# Antibody Fv variants against a ricin B lectin domain-containing protein

## The covered surface

The binder covered a surface of loops and adjoining strands on a ricin B lectin domain-containing protein from Paramarasmius palmivorus. The heavy chain (HC) of the antibody Fv faced an acidic region, while the light chain (LC) lay over a largely uncharged one. All structures and binding effects described here were computed, and none was measured.

Target sequence: MPLPTQYYKVSNGGLFLALASETPNTPLSLQQDDGSSQMKWHTENQAGGAYYYLFSFYDGSTRKLGATVTTALAPDADVVGGTASKQWVITHAPGAASDIYSIVINGYAVTNNNGLVQLEAFDSTASSVPANQQWSFTKWQ

Starting Fv: VH: QVQLQQSGAELMKPGASVKISCKATGYNIGDRPLAWVKQRPGHGLEWIGEIDPRNGKTNYNEKFKGKATFTADTSSNTAYMQLSSLTSEDSAVYYCARITKRRKTMDYWGQGTTLTVSS VL: DIQMTQTTSSLSASLGDRVTISCRASQDIGLNLNWYQQKPDGTVKLLIYYALALFSGVPSRFSGSGSGTDYSLTISNLEQEDIATYFCQQGKDNPLTFGGGTKLEIK

Backbone model:
């Protein structure tokens, strides 16, 4: 089920993916929903497939920052805001509610590591996705 | 939910040794290093050092070499700090904290253990 | 060793105020700076890491800023629960070092 191009809140464990600073390479964080644009994400599908940019709509600024990784793709790499965005594979998580997706690049998933937003190995052959790699996409209202 | 539970307060005499425990729940201690921190009134916070429980590798602040010894037991999910040859200067609150490898961020802390050394 | 200096040891402010706590490193630490809150009961929690990133569950009224040698923690809309001592810590080089702390009290 493709994720529509839209503005979303993106959550895991009741906390929302946020970018607290427009300084490039600032790690993404997980925060209580406060309604701020720090938690407003635009998914942008370029080819109608599973590949997406995930752009932050930080504080209505004139500059877009996208979710990216500026270090090697590896376990425990931080997901950061940056101007050189990467394309993510965003697909429905098998066996989960319809709004639950995995966010993956080259075999690594965006993961909630006890409050840190980091990459961990992703098993694309598994029948279910680990809970800390399951992201709820809720339309921004 | 990550929690670090430390052993209780200790009252010790000079010259003795004490062992403070730090039991983790909500994660496997082998997955992250664990740091130890000392706090005395008027002296702020001091990093004593850290242990990687996966392989037992330690890094000590030079100030605490010979004073502190770290061990860990991954099967009980517990880390330990032993303080030897106690003096009144060792009276403090001691914290364990989970620490990240790259950024040296202490993201979860134990509740602290008060050590009092008096004659 | 890298020295971390918090020149303000205590600070009084009113509920609803915006306060800024400063931290200076003796050399460039490249954003490798963390902020911690210690409550009066001794409980310690991470607030900010990598100078700028808000740790999970920390209220958005907390923010970090700075670069190089000069860093700040800002608390907007001060609340009663913010009564605490605030410490910075550099993560660039061993030995890891902390600032002396800034005790925040509400008038």

Residues were numbered sequentially along each chain, without an antibody numbering scheme. Binder residues carry the prefix HC or LC, and unprefixed residues belong to the target.

In the starting model, HC CDR-H3 reached the loop bearing Asp76 and Asp78, as well as Asn114 in another loop. LC CDR-L2 and its flanking framework covered Pro27, Gln31, Gly115 and Leu116. Each variant was built on and compared with the best design at that point, termed the template.

## CDR-H3 and the aspartate loop

HC R102Y probably left the Fv binding more tightly than the starting design. In CDR-H3, HC Arg102 had packed against Asp76 and hydrogen-bonded to its backbone. The tyrosine kept the packing without the hydrogen bond, and HC Arg98 gained packing against Asn114. The arginine had formed no salt bridge, so a flat, less flexible ring may have served better at little electrostatic cost. This variant became the template.

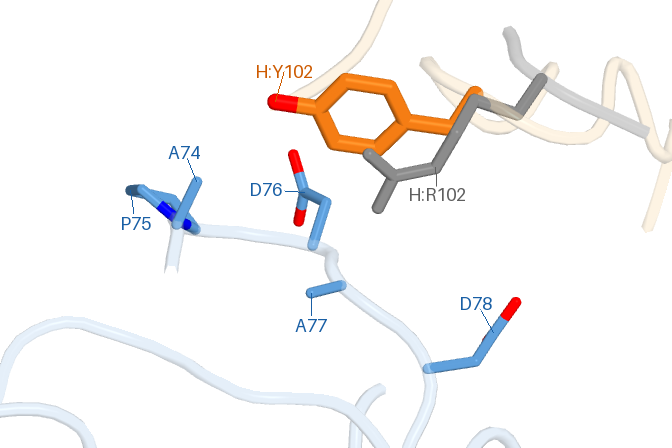
HC R102Y near Pro75, Asp76, Ala77 and Asp78, with the old side chain in gray, the new one in orange and target residues in blue. The close-ups each come from a single predicted structure, whose polar contacts are dashed; the text goes by what most predictions agree on, which may be fewer bonds.

For HC T105R, predicted binding was far weaker than that of the template. HC Thr105, also in CDR-H3, had made no consistent contact with the target, and the variant could not be placed reliably. No lost contact explained the result, although the longer, charged side chain may have been hard to accommodate in this version of the loop. The template was retained.

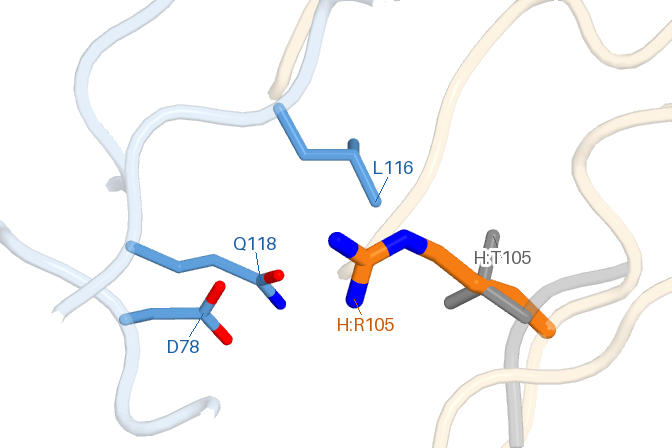
HC T105R with Asp78, Leu116 and Gln118.

## CDR-L2 over Pro27 and Gly115

When LC Y50H and LC S56G were introduced together, modelled binding worsened sharply. Within CDR-L2, LC Tyr50 had rested on Asn25 and Pro27, and LC Ser56 on Gly115. The variant had no well-defined binding mode. Histidine offers a smaller, more polar ring to a proline, and glycine removes a side chain while loosening the backbone. Either could have been responsible, and neither was kept.

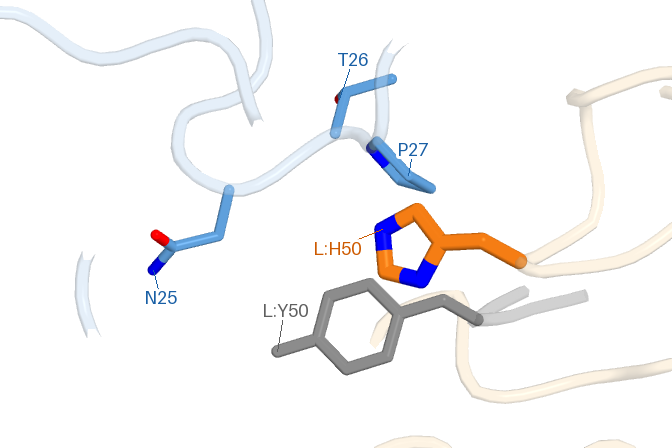
LC Y50H with Asn25, Thr26 and Pro27.

## Heavy-chain loops facing Asp76 and Asp78

HC R103S was predicted to leave the Fv binding far less tightly. HC Arg103 in CDR-H3 had packed against Asp78 and formed a salt bridge with it, whereas the serine variant adopted no dependable orientation. Serine has neither the charge nor the reach of arginine, which suggested that this ion pair helped anchor the loop. The arginine was retained.

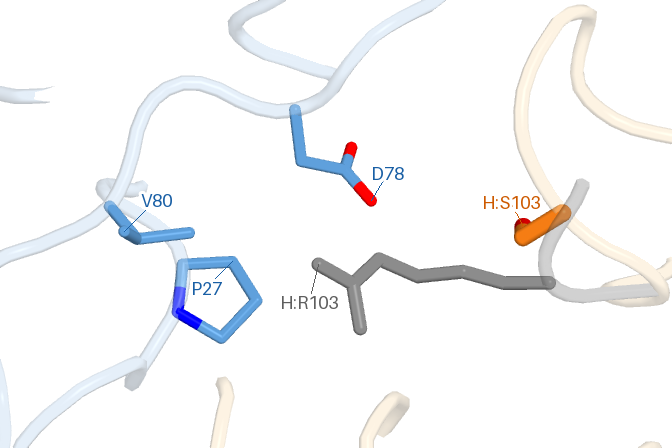
HC R103S with Pro27, Asp78 and Val80.

The HC K101D variant had a computed affinity well below that of the template. HC Lys101 in CDR-H3 had only grazed Asp76, yet with aspartate in its place the arrangement of the complex became uncertain. Charge reversal beside an acidic surface plausibly introduced repulsion, which can act even where direct contact is slight. The substitution was discarded.

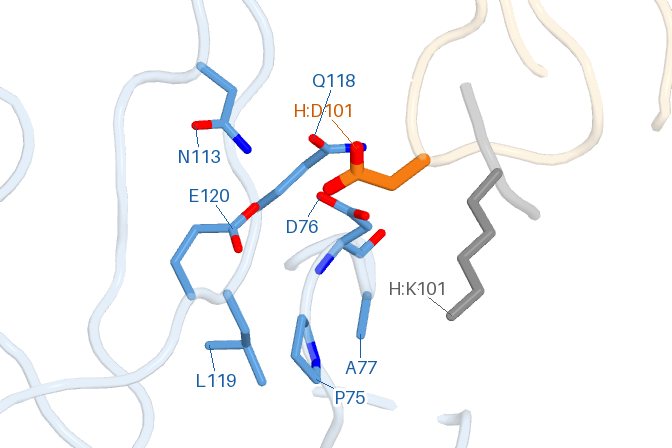
HC K101D with Asp76, Asn113, Gln118 and Glu120.

With HC R32G, predicted binding fell steeply. In the template, HC Arg32 in CDR-H1 formed a salt bridge with Asp76 and a hydrogen bond with Gln118. Glycine could supply neither, and no reliable complex emerged. The missing positive charge was a likely cause, although added backbone flexibility may also have contributed. The template was unchanged.

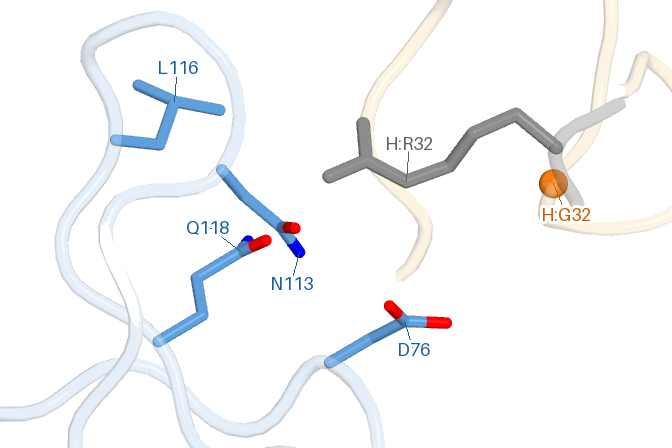
HC R32G with Asp76, Asn113, Leu116 and Gln118.

## The light-chain framework and CDR-L2

Combining LC Y49R with LC L52M probably left the Fv binding much less tightly. The framework residue LC Tyr49 had packed against Pro27 and Leu116 and hydrogen-bonded to the Leu28 backbone, while LC Leu52 in CDR-L2 had lain against Thr23. The variant's position on the target was unresolved. Replacing an aromatic ring with a charge between two nonpolar residues seemed the more disruptive change, but the effects were not separated. Both substitutions were dropped.

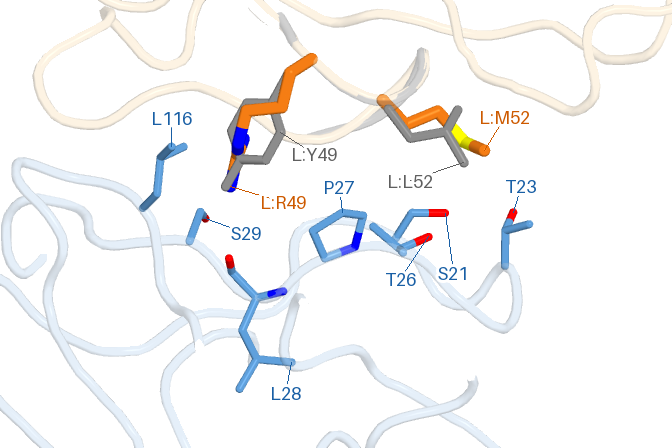
LC Y49R and LC L52M with Ser21, Thr23, Pro27, Leu28 and Leu116.

## Heavy-chain contacts with Asp76 and Asn114

For HC R32N, modelled binding was far weaker than for the template. No credible docking arrangement replaced the one in which HC Arg32 engaged Asp76 and Gln118. Asparagine can form hydrogen bonds but is short and neutral. Together with the glycine result, this suggested that the position needed a long, positively charged side chain, and the substitution was not adopted.

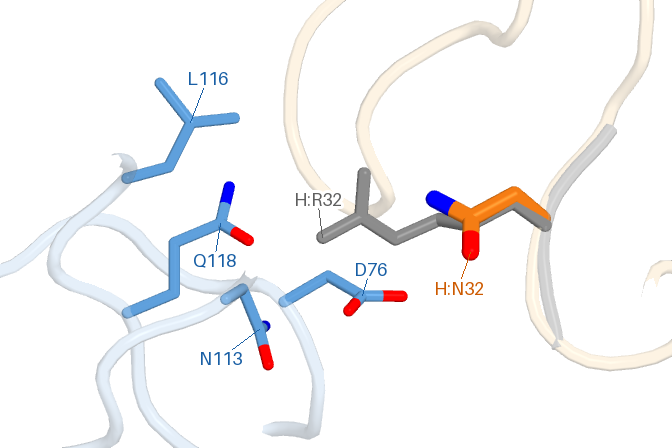
HC R32N with Asp76, Asn113, Leu116 and Gln118.

HC Y108D greatly reduced predicted binding. At the end of CDR-H3, HC Tyr108 had packed against Asn114 and hydrogen-bonded to its backbone, but the aspartate variant could not be positioned with confidence. The change removed a broad aromatic face and added negative charge to a binder facing an acidic target, and either may have mattered. The tyrosine was kept.

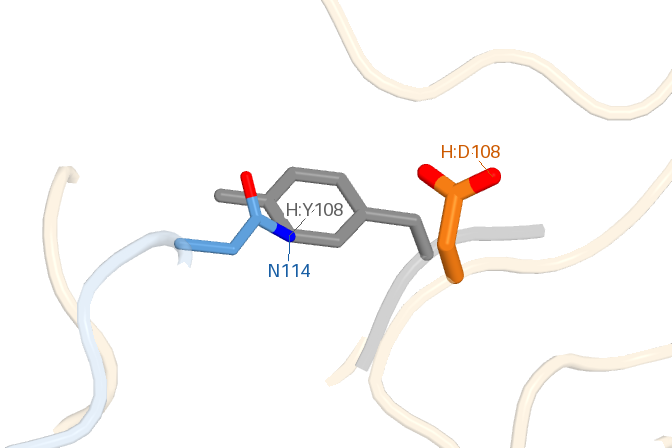
HC Y108D with Asn114.

## Around Leu116 and the Asn113–Gly115 loop

Together, HC T100Y, HC D107P and LC L52I probably left the Fv binding less tightly. The CDR-H3 residues HC Thr100 and HC Asp107 had each only brushed Leu116. HC Tyr100 packed against Asn113, Leu116 and Gln118 and hydrogen-bonded to the Asn113 backbone, whereas HC Pro107 made no lasting contact. LC Ile52 lay against Thr26 where the leucine had met Thr23, and HC Arg32 gained packing on Asp76.

The added contacts did not account for the decline. Proline may have strained CDR-H3, or the new tyrosine may have crowded the interface, but no substitution was tested alone. None was carried forward.

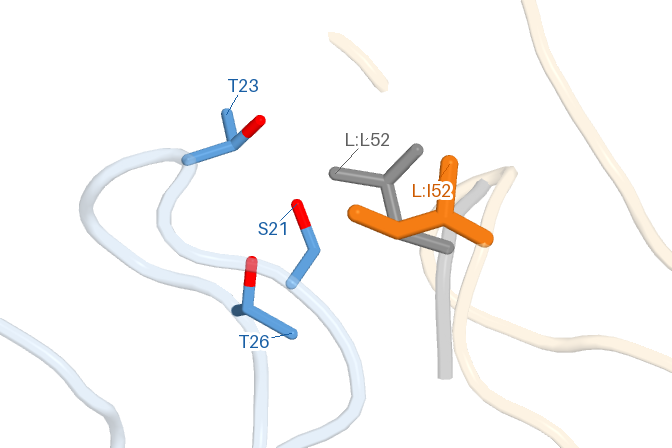
LC L52I with Ser21, Thr23 and Thr26.

The variant carrying HC R32N, HC Y108D and LC S56Y had a far lower predicted affinity than the template. The original residues had engaged Asp76 and Gln118, Asn114, and Gly115, respectively, and the variant lacked a settled binding mode. Each HC substitution had already produced a large predicted loss alone, so the effect of tyrosine at LC position 56 could not be inferred. The template stood.

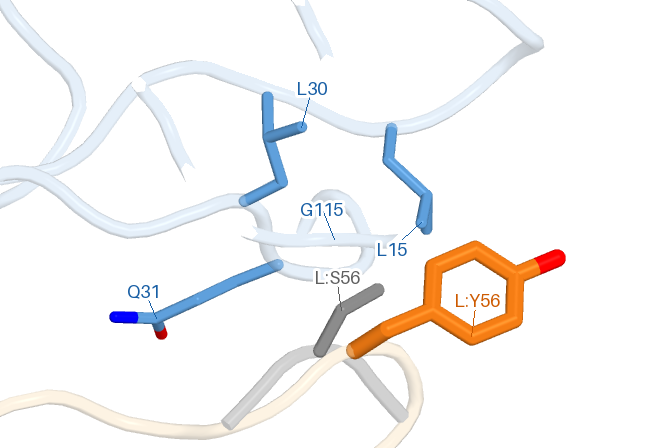
LC S56Y with Leu15, Leu30, Gln31 and Gly115.

With HC D107Y, computed binding improved. Where HC Asp107 had made only marginal contact with Leu116, the tyrosine packed against it. An aromatic ring is a more natural partner for leucine than a carboxylate, and removing a negative charge may also have helped. The earlier proline had removed that charge too, but without supplying any packing. This variant became the template.

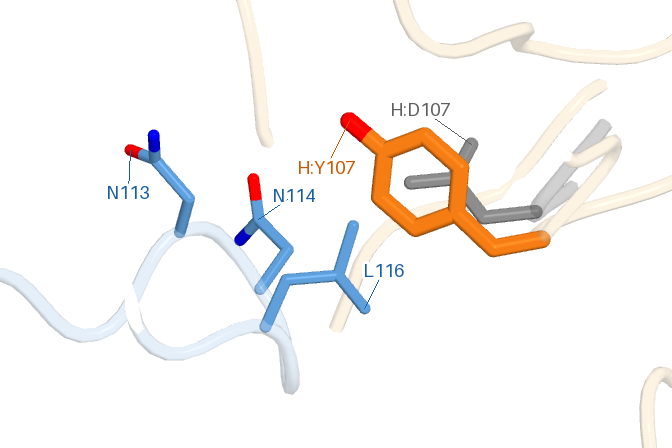
HC D107Y with Asn113, Asn114 and Leu116.

## From the acidic patch to Gln31

The combination of HC R32K, HC T105R and LC F55Y was predicted to leave the Fv binding far more tightly. HC Lys32 preserved the salt bridges that the arginine made with Asp76 and Glu120 in this template, but not its hydrogen bond to Asn113. HC Arg105, replacing a threonine with no regular contact, formed a salt bridge with Asp78 and packed against Leu116. HC Lys101 also gained packing on Asp76.

In CDR-L2, LC Tyr55 retained the phenylalanine's packing on Gly115 and Leu116. Its backbone hydrogen bond to Gln31 was lost, and it bonded to the Asn114 backbone, an interaction that HC Tyr108 gave up.

The gain could not be assigned to one substitution. HC T105R alone had been strongly unfavorable in an earlier template, so its effect apparently depended on context, perhaps the accompanying changes or HC Tyr107. All three substitutions were carried forward.

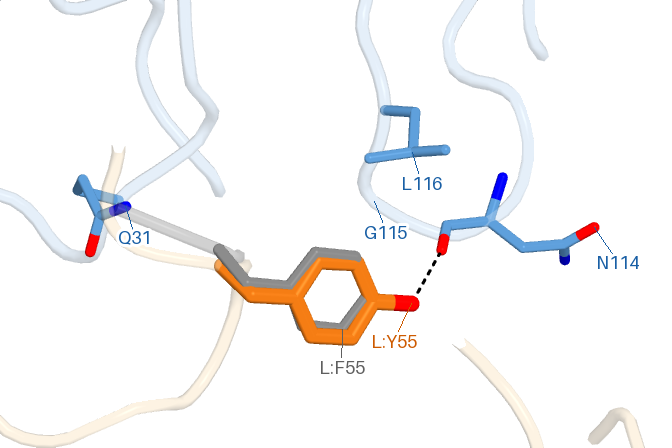
LC F55Y with Gln31, Asn114, Gly115 and Leu116.

For HC G30A with LC A53V, predicted binding was stronger than that of the template. HC position 30 in CDR-H1 made no stable target contact with either residue. In CDR-L2, LC Ala53 had grazed Pro27, and the valine lightly touched Thr26, Pro27 and Ser29. Meanwhile, HC Val2 lost its packing on Asn114, LC Tyr49 its hydrogen bond to the Leu28 backbone, and LC Leu54 its packing on Gln31.

These contacts gave no clear explanation. Alanine may have stiffened CDR-H1, or valine may have filled space better. The double variant became the template.

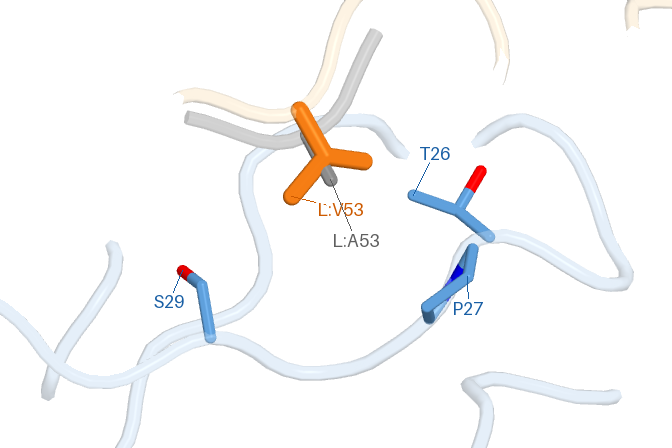
LC A53V with Thr26, Pro27 and Ser29.

With HC Y108W, modelled binding held at about the same level. HC Tyr108 had packed against Asn114, whereas tryptophan touched it only lightly, and HC Tyr102 gained packing on Thr71. Set beside the aspartate result, this suggested that the position tolerated either aromatic ring, with no benefit from the larger one. The template was retained.

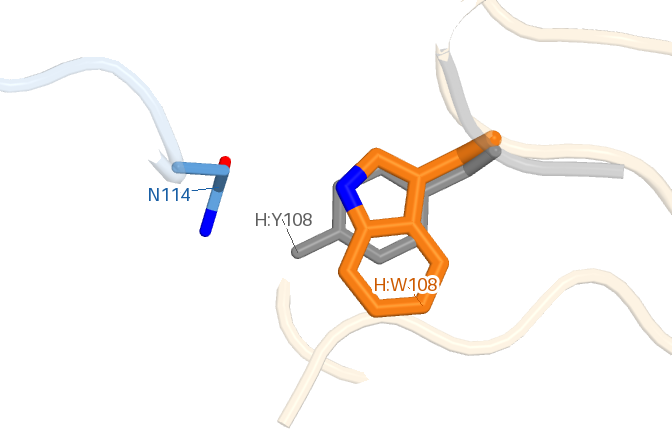
HC Y108W with Asn114.

## The assembled interface

The best design overall carried HC G30A, R32K, R102Y, T105R and D107Y, with LC A53V and F55Y. Its interface was modelled with confidence, and its predicted binding was far stronger than that of the starting Fv.

Final Fv: VH: QVQLQQSGAELMKPGASVKISCKATGYNIADKPLAWVKQRPGHGLEWIGEIDPRNGKTNYNEKFKGKATFTADTSSNTAYMQLSSLTSEDSAVYYCARITKYRKRMYYWGQGTTLTVSS VL: DIQMTQTTSSLSASLGDRVTISCRASQDIGLNLNWYQQKPDGTVKLLIYYALVLYSGVPSRFSGSGSGTDYSLTISNLEQEDIATYFCQQGKDNPLTFGGGTKLEIK

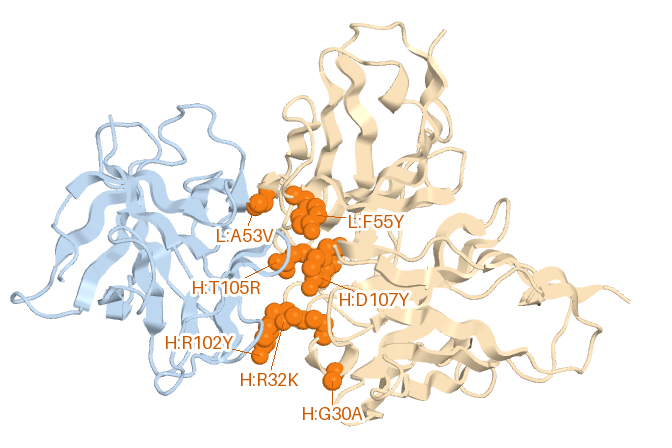
The whole final complex, with the target in pale blue, the binder in pale orange and side chains that differ from the start as orange spheres.

The predictions favored long, positively charged side chains facing the acidic patch: lysine or arginine at HC position 32 for Asp76 and Glu120, HC Lys101 beside Asp76, and HC Arg103 for Asp78. HC Arg105 also paired with Asp78, but was supported only in the later combination. HC position 102 did better with tyrosine against Asp76, so not every site near an acid called for a charge.

Elsewhere, the favored designs covered the target with aromatic rings: HC Tyr107, LC Tyr49 and LC Tyr55 on Leu116, LC Tyr49 and LC Tyr50 on Pro27, and HC Tyr108 on Asn114. Hydrogen bonds from HC Arg98 to Asn114, LC Leu54 to Gln31 and LC Ser56 to the Leu30 backbone supplemented this packing.

The predictions disfavored short, neutral residues at HC positions 32 and 103, and aspartate at HC positions 101 and 108. They also argued for keeping LC Tyr49 and LC Tyr50 and for caution with proline at HC position 107, although those positions received these substitutions only alongside other changes.